# Fitting a nanobody to a DUF3047 domain-containing protein

How can a binder cover exposed hydrophobic side chains when charged groups, which are costly to strip of water, lie right beside them? That was the problem at this site on a DUF3047 domain-containing protein from unclassified Candidatus Rokubacteria.

The target sequence: MSLAVAGLALALTLGAGPSRAVRVDDWASRQAGPLELGGAWRTYPFYERPAFTQPPAVVVDGGRPALRLSTDNESMRLGRALKVDLRQTPRLVWEWKALVLPERGDVRNRRLNDQAARLMVVFEGMRGIAYVWDTSAPVGAETQPDLLEIFQRVLIVVRSGASGVGQWHRQTRDVHADYRRVFGEEPRATNFIGLESHSNDTRSQSAALFGAVYFEPR

The starting nanobody: QVQLVESGGGLVQAGGSLRLSCAASGATSSLFYMTWFRQAPGKEREFVAAVNVEDGSTTYLPSVKGRFTISRDNAKNTVYLQMSSLKPEDTAVYYCGGVNNPVFLSESGVDYWGQGTQVTVSS

In silico complex, binder last:
Amino acid sequence: MSLAVAGLALALTLGAGPSRAVRVDDWASRQAGPLELGGAWRTYPFYERPAFTQPPAVVVDGGRPALRLSTDNESMRLGRALKVDLRQTPRLVWEWKALVLPERGDVRNRRLNDQAARLMVVFEGMRGIAYVWDTSAPVGAETQPDLLEIFQRVLIVVRSGASGVGQWHRQTRDVHADYRRVFGEEPRATNFIGLESHSNDTRSQSAALFGAVYFEPR
Amino acid sequence: QVQLVESGGGLVQAGGSLRLSCAASGATSSLFYMTWFRQAPGKEREFVAAVNVEDGSTTYLPSVKGRFTISRDNAKNTVYLQMSSLKPEDTAVYYCGGVNNPVFLSESGVDYWGQGTQVTVSS
């Protein structure tokens, strides 16, 4: 057996493809104070002059820039158009801190479906997945799409309850895998990303901070 | 406000084709989708097709996929529905809709409607 050691030339044939994290926002280059709407970020539904009890604002929390959403018996939904190819960057990574949990909020009960924080991912084909910090439902609880609705969405509880309120948490989800599991198909690209806080179903209050949000390779 | 005006409806034989147009005017920058719905006599209004106005992605009612094509001319703020291989069951009033929410759950979530255009497919 006479095998010559040819060296590691074969290792050079495995060139890296162009992989990049896709940033949604990290708030770092923004001026503190009320968030400027009408640029990247807007309400949905779109209101030219939205009225808020407390306007969404960029803040610095312990040196960390963040978006603050605060509600009093209302819903706040801010989002931006963003196309993400989930074959390239399937891992959604974000930081958040719940400040006020809506009283009795529970993703499992339509009349109480309020959360301190939701990260909404909208896909081509009118489907969505939202990752939520719920008050009542256990981590891992999920809704089912309503087949009578045009937009098919699933809410997935990734944090719940008062444990960890007031502290920063970093979350990671493989959105490609979640989409395949929930919808039974290969995902299409995203086309819109939303940050939300809700207290209108419970007629209570909610507040949360969102830190950096981005998609990355596996 | 957004105004939507449909045109292009008419009478056509089964197997034929029609192209519907919907011209949008007013505050059209608020729209996330432009859509087509249809309503046959005695039936609920049903979703047919949508196009995302920003990225051009499309969604179709399964029974029309492959036969209908929605498209948009951004320069003219006009959406089209190219209908081919028409069947008698495609007979309906076709409505253009404008939606200012990426998350809309039903026809009640459509923010702006056109007046409708009749499509009649004879056997």
């Amino acid at each position: 057996m006479s095998l010559a050691v040819a060296g590691l030339a074969l290792a050079l044939t495995l060139g890296a493809g162009p992989s990049r994290a896709v940033r949604v926002d990290d708030w770092a280059s923004r001026q503190a104070g009320p968030l400027e709407l009408g640029g990247a970020w807007r309400t949905y539904p779109f209101y030219e002059r939205p009225a808020f009890t407390q306007p969404p604002a960029v803040v610095v929390d312990g040196g960390r820039p963040a978006l603050r959403l605060s509600t009093d018996n209302e819903s706040m939904r801010l989002g931006r158009a963003l196309k993400v190819d989930l074959r390239q960057t399937p891992r959604l990574v974000w930081e958040w801190k719940a400040l006020v949990l809506p009283e009795r909020g529970d993703v499992r009960n339509r009349r109480l479906n309020d959360q301190a924080a939701r990260l909404m991912v909208v896909f081509e084909g009118m489907r969505g997945i939202a990752y939520v910090w719920d008050t009542s439902a256990p981590v891992g609880a999920e809704t089912q799409p309503d087949l009578l609705e045009i937009f098919q969405r699933v809410l997935i509880v990734v944090r719940s309850g008062a444990s960890g309120v007031g502290q920063w948490h970093r979350q990671t989800r493989d959105v490609h895998a979640d989409y395949r599991r929930v919808f039974g198909e290969e995902p299409r690209a995203t086309n819109f990303i939303g940050l939300e806080s809700h207290s209108n179903d419970t007629r209570s209050q909610s507040a949360a901070l969102f830190g950096a949000v981005y998609f990355e390779p596996r | 406000q957004v105004q939507l005006v449909e045109s292009g409806g008419g009478l056509v034989q089964a197997g034929g084709s029609l192209r519907l147009s919907c011209a949008a005017s007013g505050a059209t920058s608020s729209l996330f989708y432009m859509t087509w719905f249809r309503q046959a006599p005695g039936k609920e209004r049903e979703f047919v097709a949508a196009v995302n106005v920003e990225d051009g992605s499309t969604t179709y009612l399964p029974s029309v996929k492959g036969r209908f094509t929605i498209s948009r001319d951004n320069a003219k703020n006009t959406v089209y529905l190219q209908m081919s291989s028409l069947k008698p069951e495609d007979t309906a009033v076709y409505y253009c809709g404008g939606v200012n929410n990426p998350v809309f759950l039903s026809e009640s979530g459509v923010d702006y409607w056109g007046q409708g255009t009749q499509v009649t497919v004879s056997s």

Every structure and effect here came from comparing computed models, and none was measured. Residues are numbered sequentially along each chain, not by an antibody scheme. Each mutant was made from the best design so far, called the parent.

## Mutant 1

Ser57Asp in CDR2 and Asn101Ser in CDR3 increased predicted affinity, and this mutant became the parent. Asp57 formed a salt bridge with target Arg188 and a hydrogen bond to the backbone of target Gly125. These gains probably outweighed the like charge of nearby target Glu124 and a lost backbone bond from binder Thr58. Position 101 stayed against target Pro45.

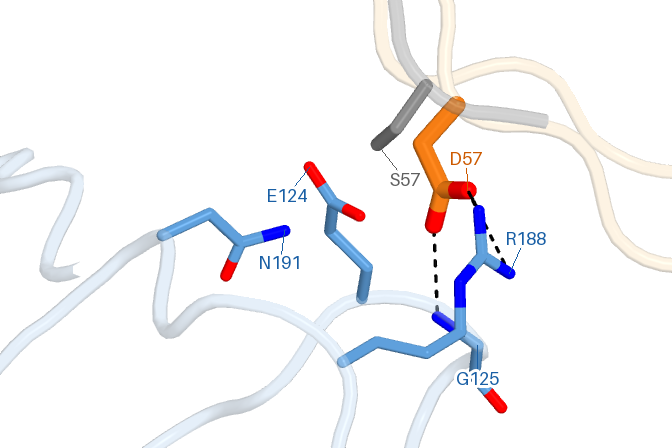
Ser57Asp, with the old side chain gray, the new one orange, and target Glu124, Gly125 and Arg188 blue. Throughout, dashed lines are the polar contacts of just the one model drawn; the text counts only contacts that most of the models share.

## Mutant 2

Asn52Phe and Asp55Thr in CDR2, with Val103Ile and Leu105Tyr in CDR3, were computed to be favorable, and all were carried forward. Phe52 settled against target Asn191 and Phe192, while Ile103 reached beyond target Phe151 to Tyr44 and Val122. Tyr105 lay against target Glu149 and Phe151, and Thr55 removed a negative charge near target Glu124.

Fuller packing and less repulsion plausibly helped, though no single change could be credited. Meanwhile, binder Asp57 traded its new bonds for one to target Asn191.

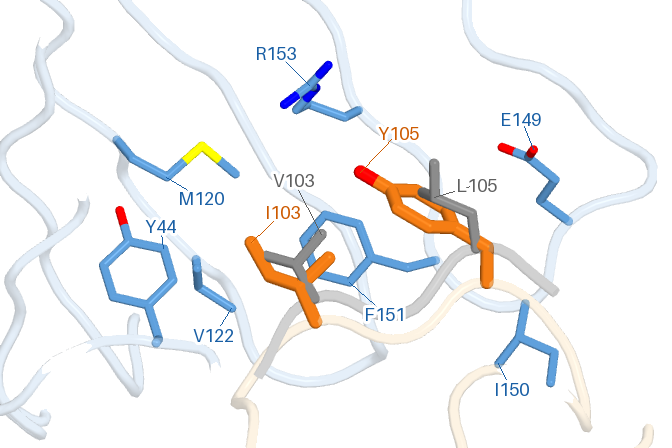
Leu105Tyr and Val103Ile beside target Tyr44, Val122, Glu149 and Phe151.

## Mutant 3

With Asp57Tyr and Thr59Ser in CDR2, predicted affinity decreased, so the parent stayed. Tyr57 hydrogen-bonded to target Arg188 instead of Asn191, and the smaller Ser59 let go of target Gly125. Binder Phe52 also left target Phe192, suggesting that the new arrangement cost neighboring contacts.

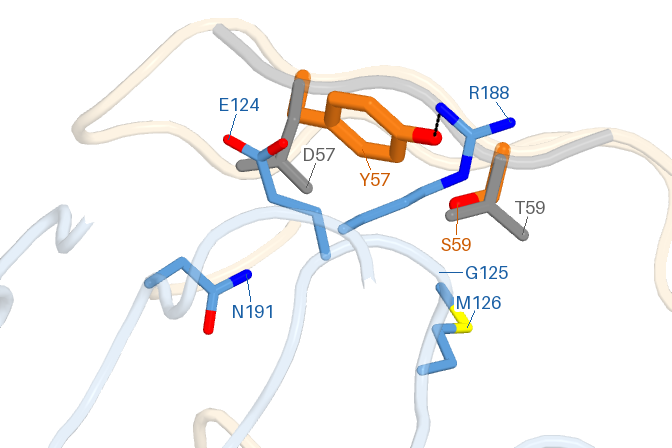
Asp57Tyr and Thr59Ser near target Gly125, Met126 and Arg188.

## Mutant 4

Asp57Tyr with its neighbor Thr58Tyr was predicted to be very damaging. The nanobody shifted on the target, and position 58, whose backbone had bonded to target Arg188, no longer held any lasting contact. Adjacent rings may have been too bulky for this stretch of CDR2.

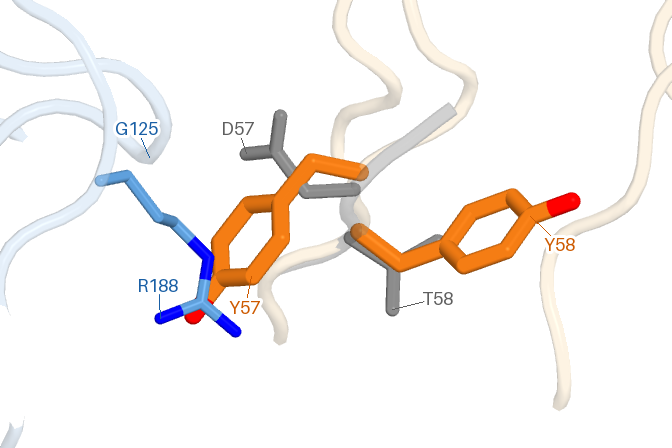
Asp57Tyr and Thr58Tyr near target Gly125 and Arg188, with the parent laid onto the new pose.

## Mutant 5

Tyr33Leu in CDR1, with Asn100Gln, Pro102Arg and Ile103Tyr in CDR3, was computed to be strongly unfavorable. The mutant could not be placed reliably, so its contacts were unknown. The parent's residues had covered hydrophobic target side chains, including Met126, Phe46, Phe192 and Val122, and that fit was perhaps disrupted.

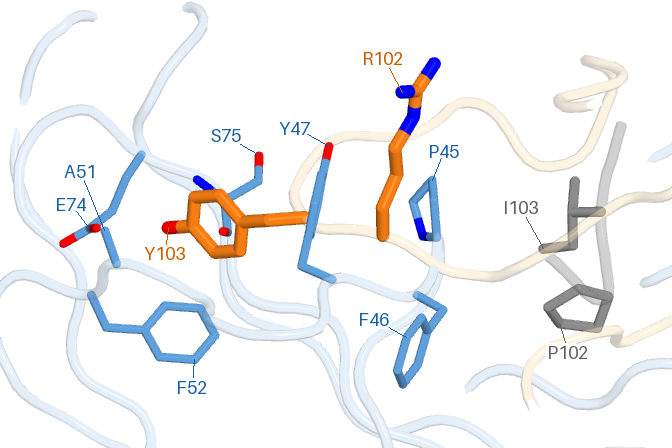
Ile103Tyr and Pro102Arg, laid onto the parent's pose, near target Pro45, Phe46 and Tyr47.

## Mutant 6

Ser30Gly, Phe52Ile, Glu54Leu and Ile103Val, spread over all three CDRs, sharply decreased predicted affinity. Packing thinned at each position. Gly30 only grazed target Phe46, Ile52 missed target Phe192, Leu54 left target Ala81, and Val103 fell short of target Tyr44 and Val122. The losses probably added up.

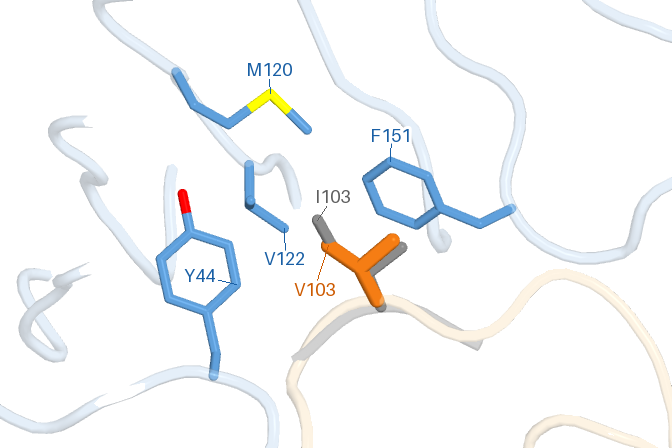
Ile103Val among target Tyr44, Met120, Val122 and Phe151.

## Mutant 7

Phe52Met in CDR2 and Tyr105Arg in CDR3 were predicted to be damaging. Met52 kept the same partners as phenylalanine. Arg105 gained a salt bridge to target Glu149, but it came off target Phe151 and sat near the like charge of target Arg153. The ion pair apparently did not cover those costs.

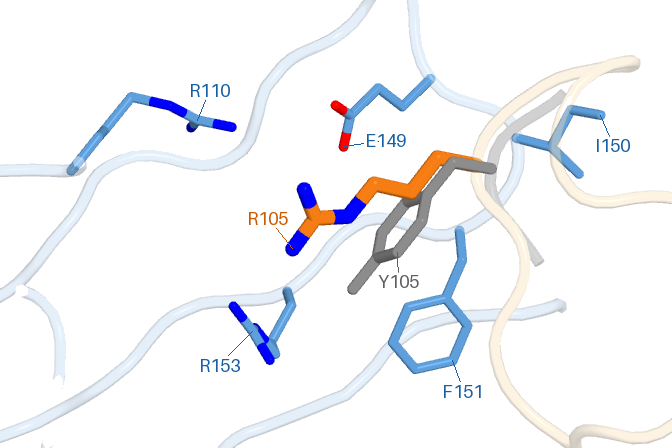
Tyr105Arg beside target Glu149, Phe151 and Arg153.

## Mutant 8

Thr59Ile in CDR2 and Asn100Val in CDR3 brought a large decrease in predicted affinity. Ile59 still touched target Gly125 and Met126. Val100 kept its backbone bond to target Phe46 but stopped packing there, and binder Phe47 left target Met126. These modest differences did not readily explain so large an effect.

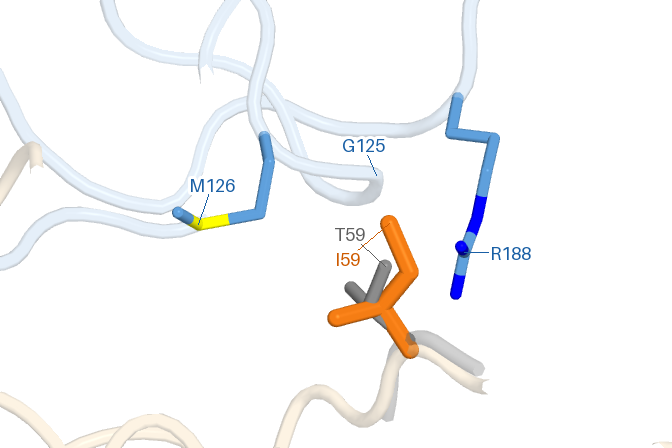
Thr59Ile next to target Gly125, Met126 and Arg188.

## Mutant 9

The CDR2 pair Phe52Tyr and Asp57Ser was computed to be unfavorable. Tyr52 hydrogen-bonded to the backbone of target Asn191 but lost Phe192, while Ser57 lacked aspartate's bond to target Asn191. Exchanging aromatic packing for a polar contact may have been a poor trade.

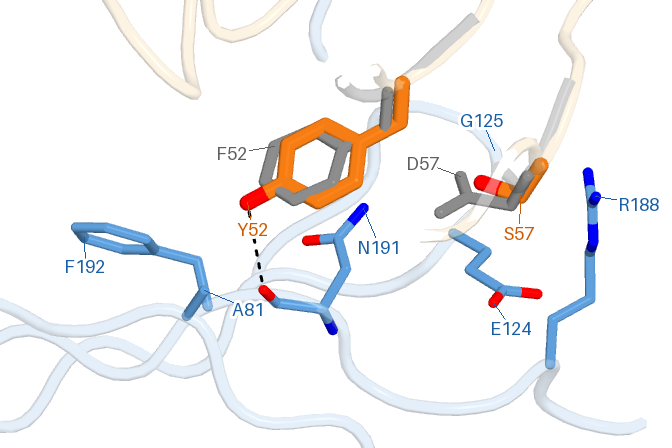
Asp57Ser and Phe52Tyr near target Glu124, Asn191 and Phe192.

## Mutant 10

Predicted affinity fell steeply with Tyr33Ser in CDR1 and Asp57Tyr in CDR2. Tyr57 made hydrogen bonds to target Gly125 and Arg188, but target Met126 lost the rings of binder Tyr33 and Phe47. Binder Phe52 moved from target Phe192 to Met126. The lost hydrophobic cover probably mattered more than the new bonds.

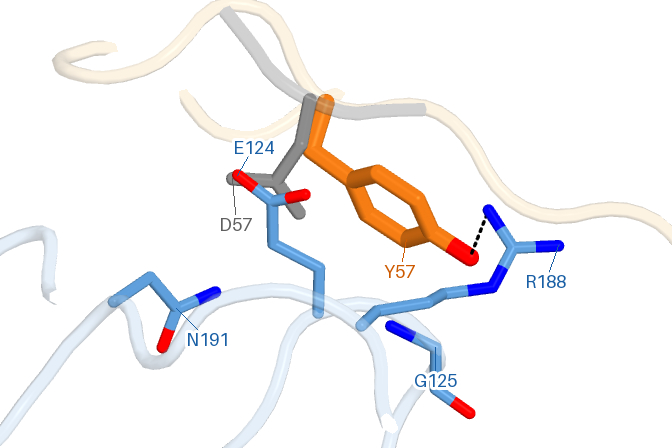
Asp57Tyr among target Glu124, Gly125, Arg188 and Asn191.

## Mutant 11

Ser30Glu in CDR1 and Asp57Thr in CDR2 were predicted to be highly damaging. Ser30 had rested on target Phe46, whereas glutamate found no stable partner. Thr57 hydrogen-bonded to target Glu124 in place of Asn191. A long, charged residue may have suited position 30 poorly, but either change could have been responsible.

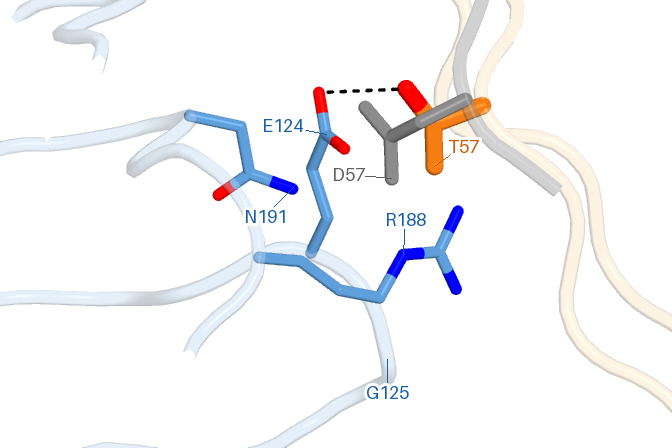
Asp57Thr beside target Glu124, Arg188 and Asn191.

## Mutant 12

Phe32Met in CDR1 with Ser101Ile in CDR3 was computed to be very unfavorable. In the parent, Phe32 had lain against target Arg42 and Phe192, and Ser101 against target Pro45. No trustworthy arrangement emerged for the mutant, leaving the cause open.

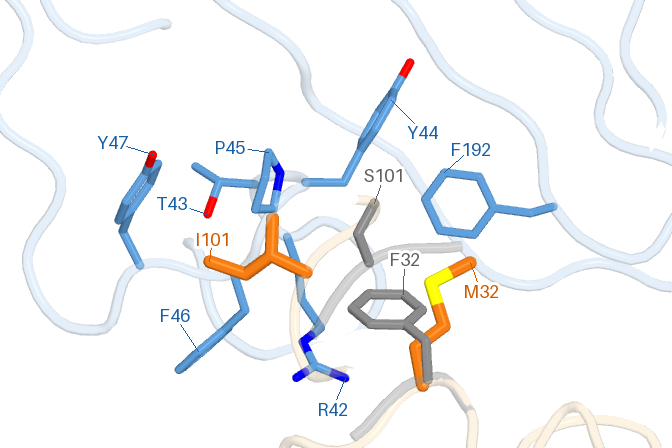
Phe32Met and Ser101Ile, laid onto the parent's pose, near target Arg42, Pro45 and Phe192.

## Mutant 13

Thr55Ser in CDR2, joined by Asn100Ser, Phe104Tyr and Tyr105Asn in CDR3, greatly decreased predicted affinity. Ser100 and Tyr104 preserved the old contacts, and position 55 remained marginal. Asn105, however, gave up both close packing and the backbone bond to target Ile150, making it the likeliest contributor.

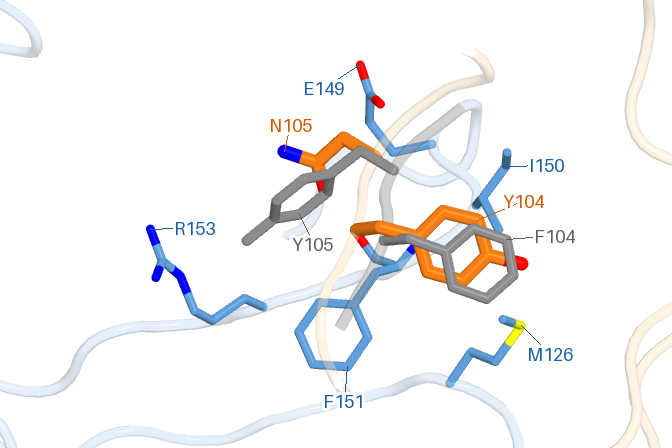
Phe104Tyr and Tyr105Asn beside target Met126, Ile150 and Phe151.

## Mutant 14

Thr55Pro in CDR2 and Tyr105Arg in CDR3 were predicted to be severely damaging. The modelled complex was too uncertain to interpret. Arginine removed the ring that had met target Phe151, and proline might have distorted CDR2, but these remained conjectures.

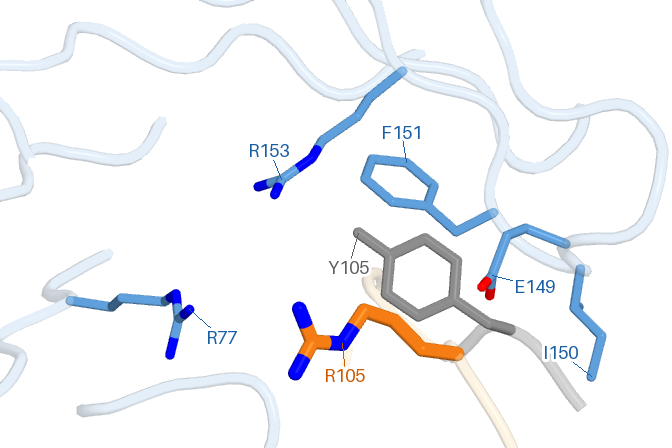
Tyr105Arg with target Glu149, Phe151 and Arg153.

## Mutant 15

With Phe52Tyr in CDR2 and Phe104Arg in CDR3, predicted affinity dropped far below the parent's. Tyr52 again missed target Phe192. Arg104 lost the packing on target Met126 and Ile150, and the backbone bonds from binder positions 104 and 105 both disappeared. A charge on this hydrophobic patch probably unseated that part of the loop.

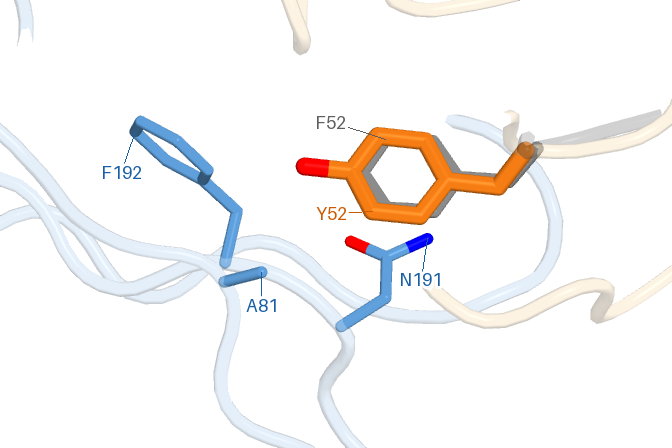
Phe52Tyr near target Ala81, Asn191 and Phe192.

## Mutant 16

Glu54Ala and Asp57Ser in CDR2 were predicted to be advantageous, giving a new parent. Ala54 only brushed target Ala81, where glutamate had packed. Ser57 removed the like charge beside target Glu124 and kept the hydrogen bond to target Asn191, which now also bonded to binder Thr55.

Relief of repulsion may have helped. Since Asp57Ser had also appeared in mutant 9, this result cast suspicion on Phe52Tyr there.

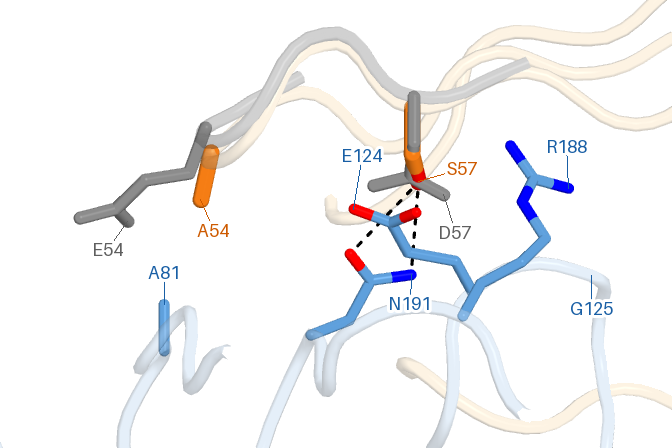
Asp57Ser and Glu54Ala near target Ala81, Glu124 and Asn191.

## Mutant 17

Ile103Val and Tyr105Leu, which restored starting residues in CDR3, decreased predicted affinity. Leu105 retained tyrosine's partners, whereas Val103 lost target Met120 and Val122. The missing methyl group at position 103 was therefore the more plausible cause.

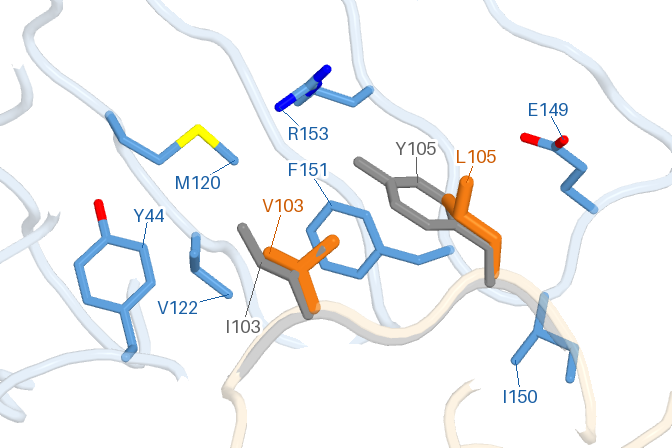
Tyr105Leu and Ile103Val beside target Met120, Val122, Glu149 and Phe151.

## What this target wanted from a binder

Mutant 16 was the best design overall, with a confidently modelled interface and a predicted affinity far above the start. It carried Asn52Phe, Glu54Ala, Asp55Thr, Asn101Ser, Val103Ile and Leu105Tyr, while position 57 had returned to serine.

Its sequence: QVQLVESGGGLVQAGGSLRLSCAASGATSSLFYMTWFRQAPGKEREFVAAVFVATGSTTYLPSVKGRFTISRDNAKNTVYLQMSSLKPEDTAVYYCGGVNSPIFYSESGVDYWGQGTQVTVSS

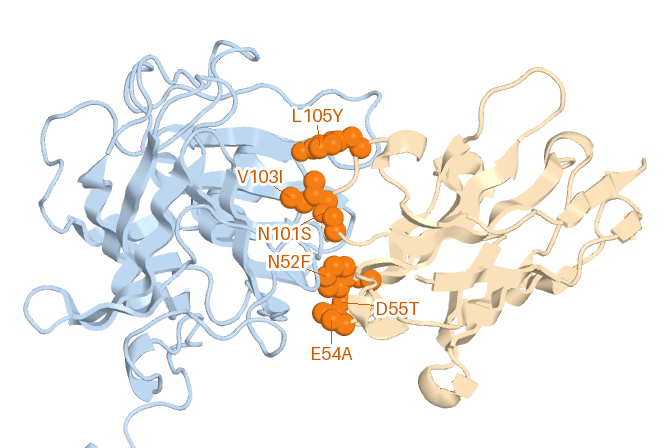
The final complex, with the target pale blue, the binder pale orange, and side chains that differ from the start as orange spheres.

The predictions favored a CDR3 held by backbone hydrogen bonds from binder positions 100, 104 and 105 to target Phe46, Phe151 and Ile150, respectively. Hydrophobic packing surrounded those bonds, with binder Ile103 reaching target Met120 and Val122, Phe104 covering target Met126 and Ile150, and Tyr105 lying on target Phe151. Binder Phe32, Phe52 and Pro102 gathered on target Phe192, while binder Tyr33 and framework Phe37 and Phe47 helped cover the target's Met126 and Ile150 patch.

Around that core, the models preferred small, neutral binder residues: serine at 30, 57 and 101, alanine at 54, and threonine at 55, 58 and 59. They disfavored mutants with tyrosine at 57, arginine at 104 or 105, or replacements for Phe52 or Ile103. Because changes always came in groups, these preferences remained inferences, but new polar contacts repeatedly failed to make up for lost packing.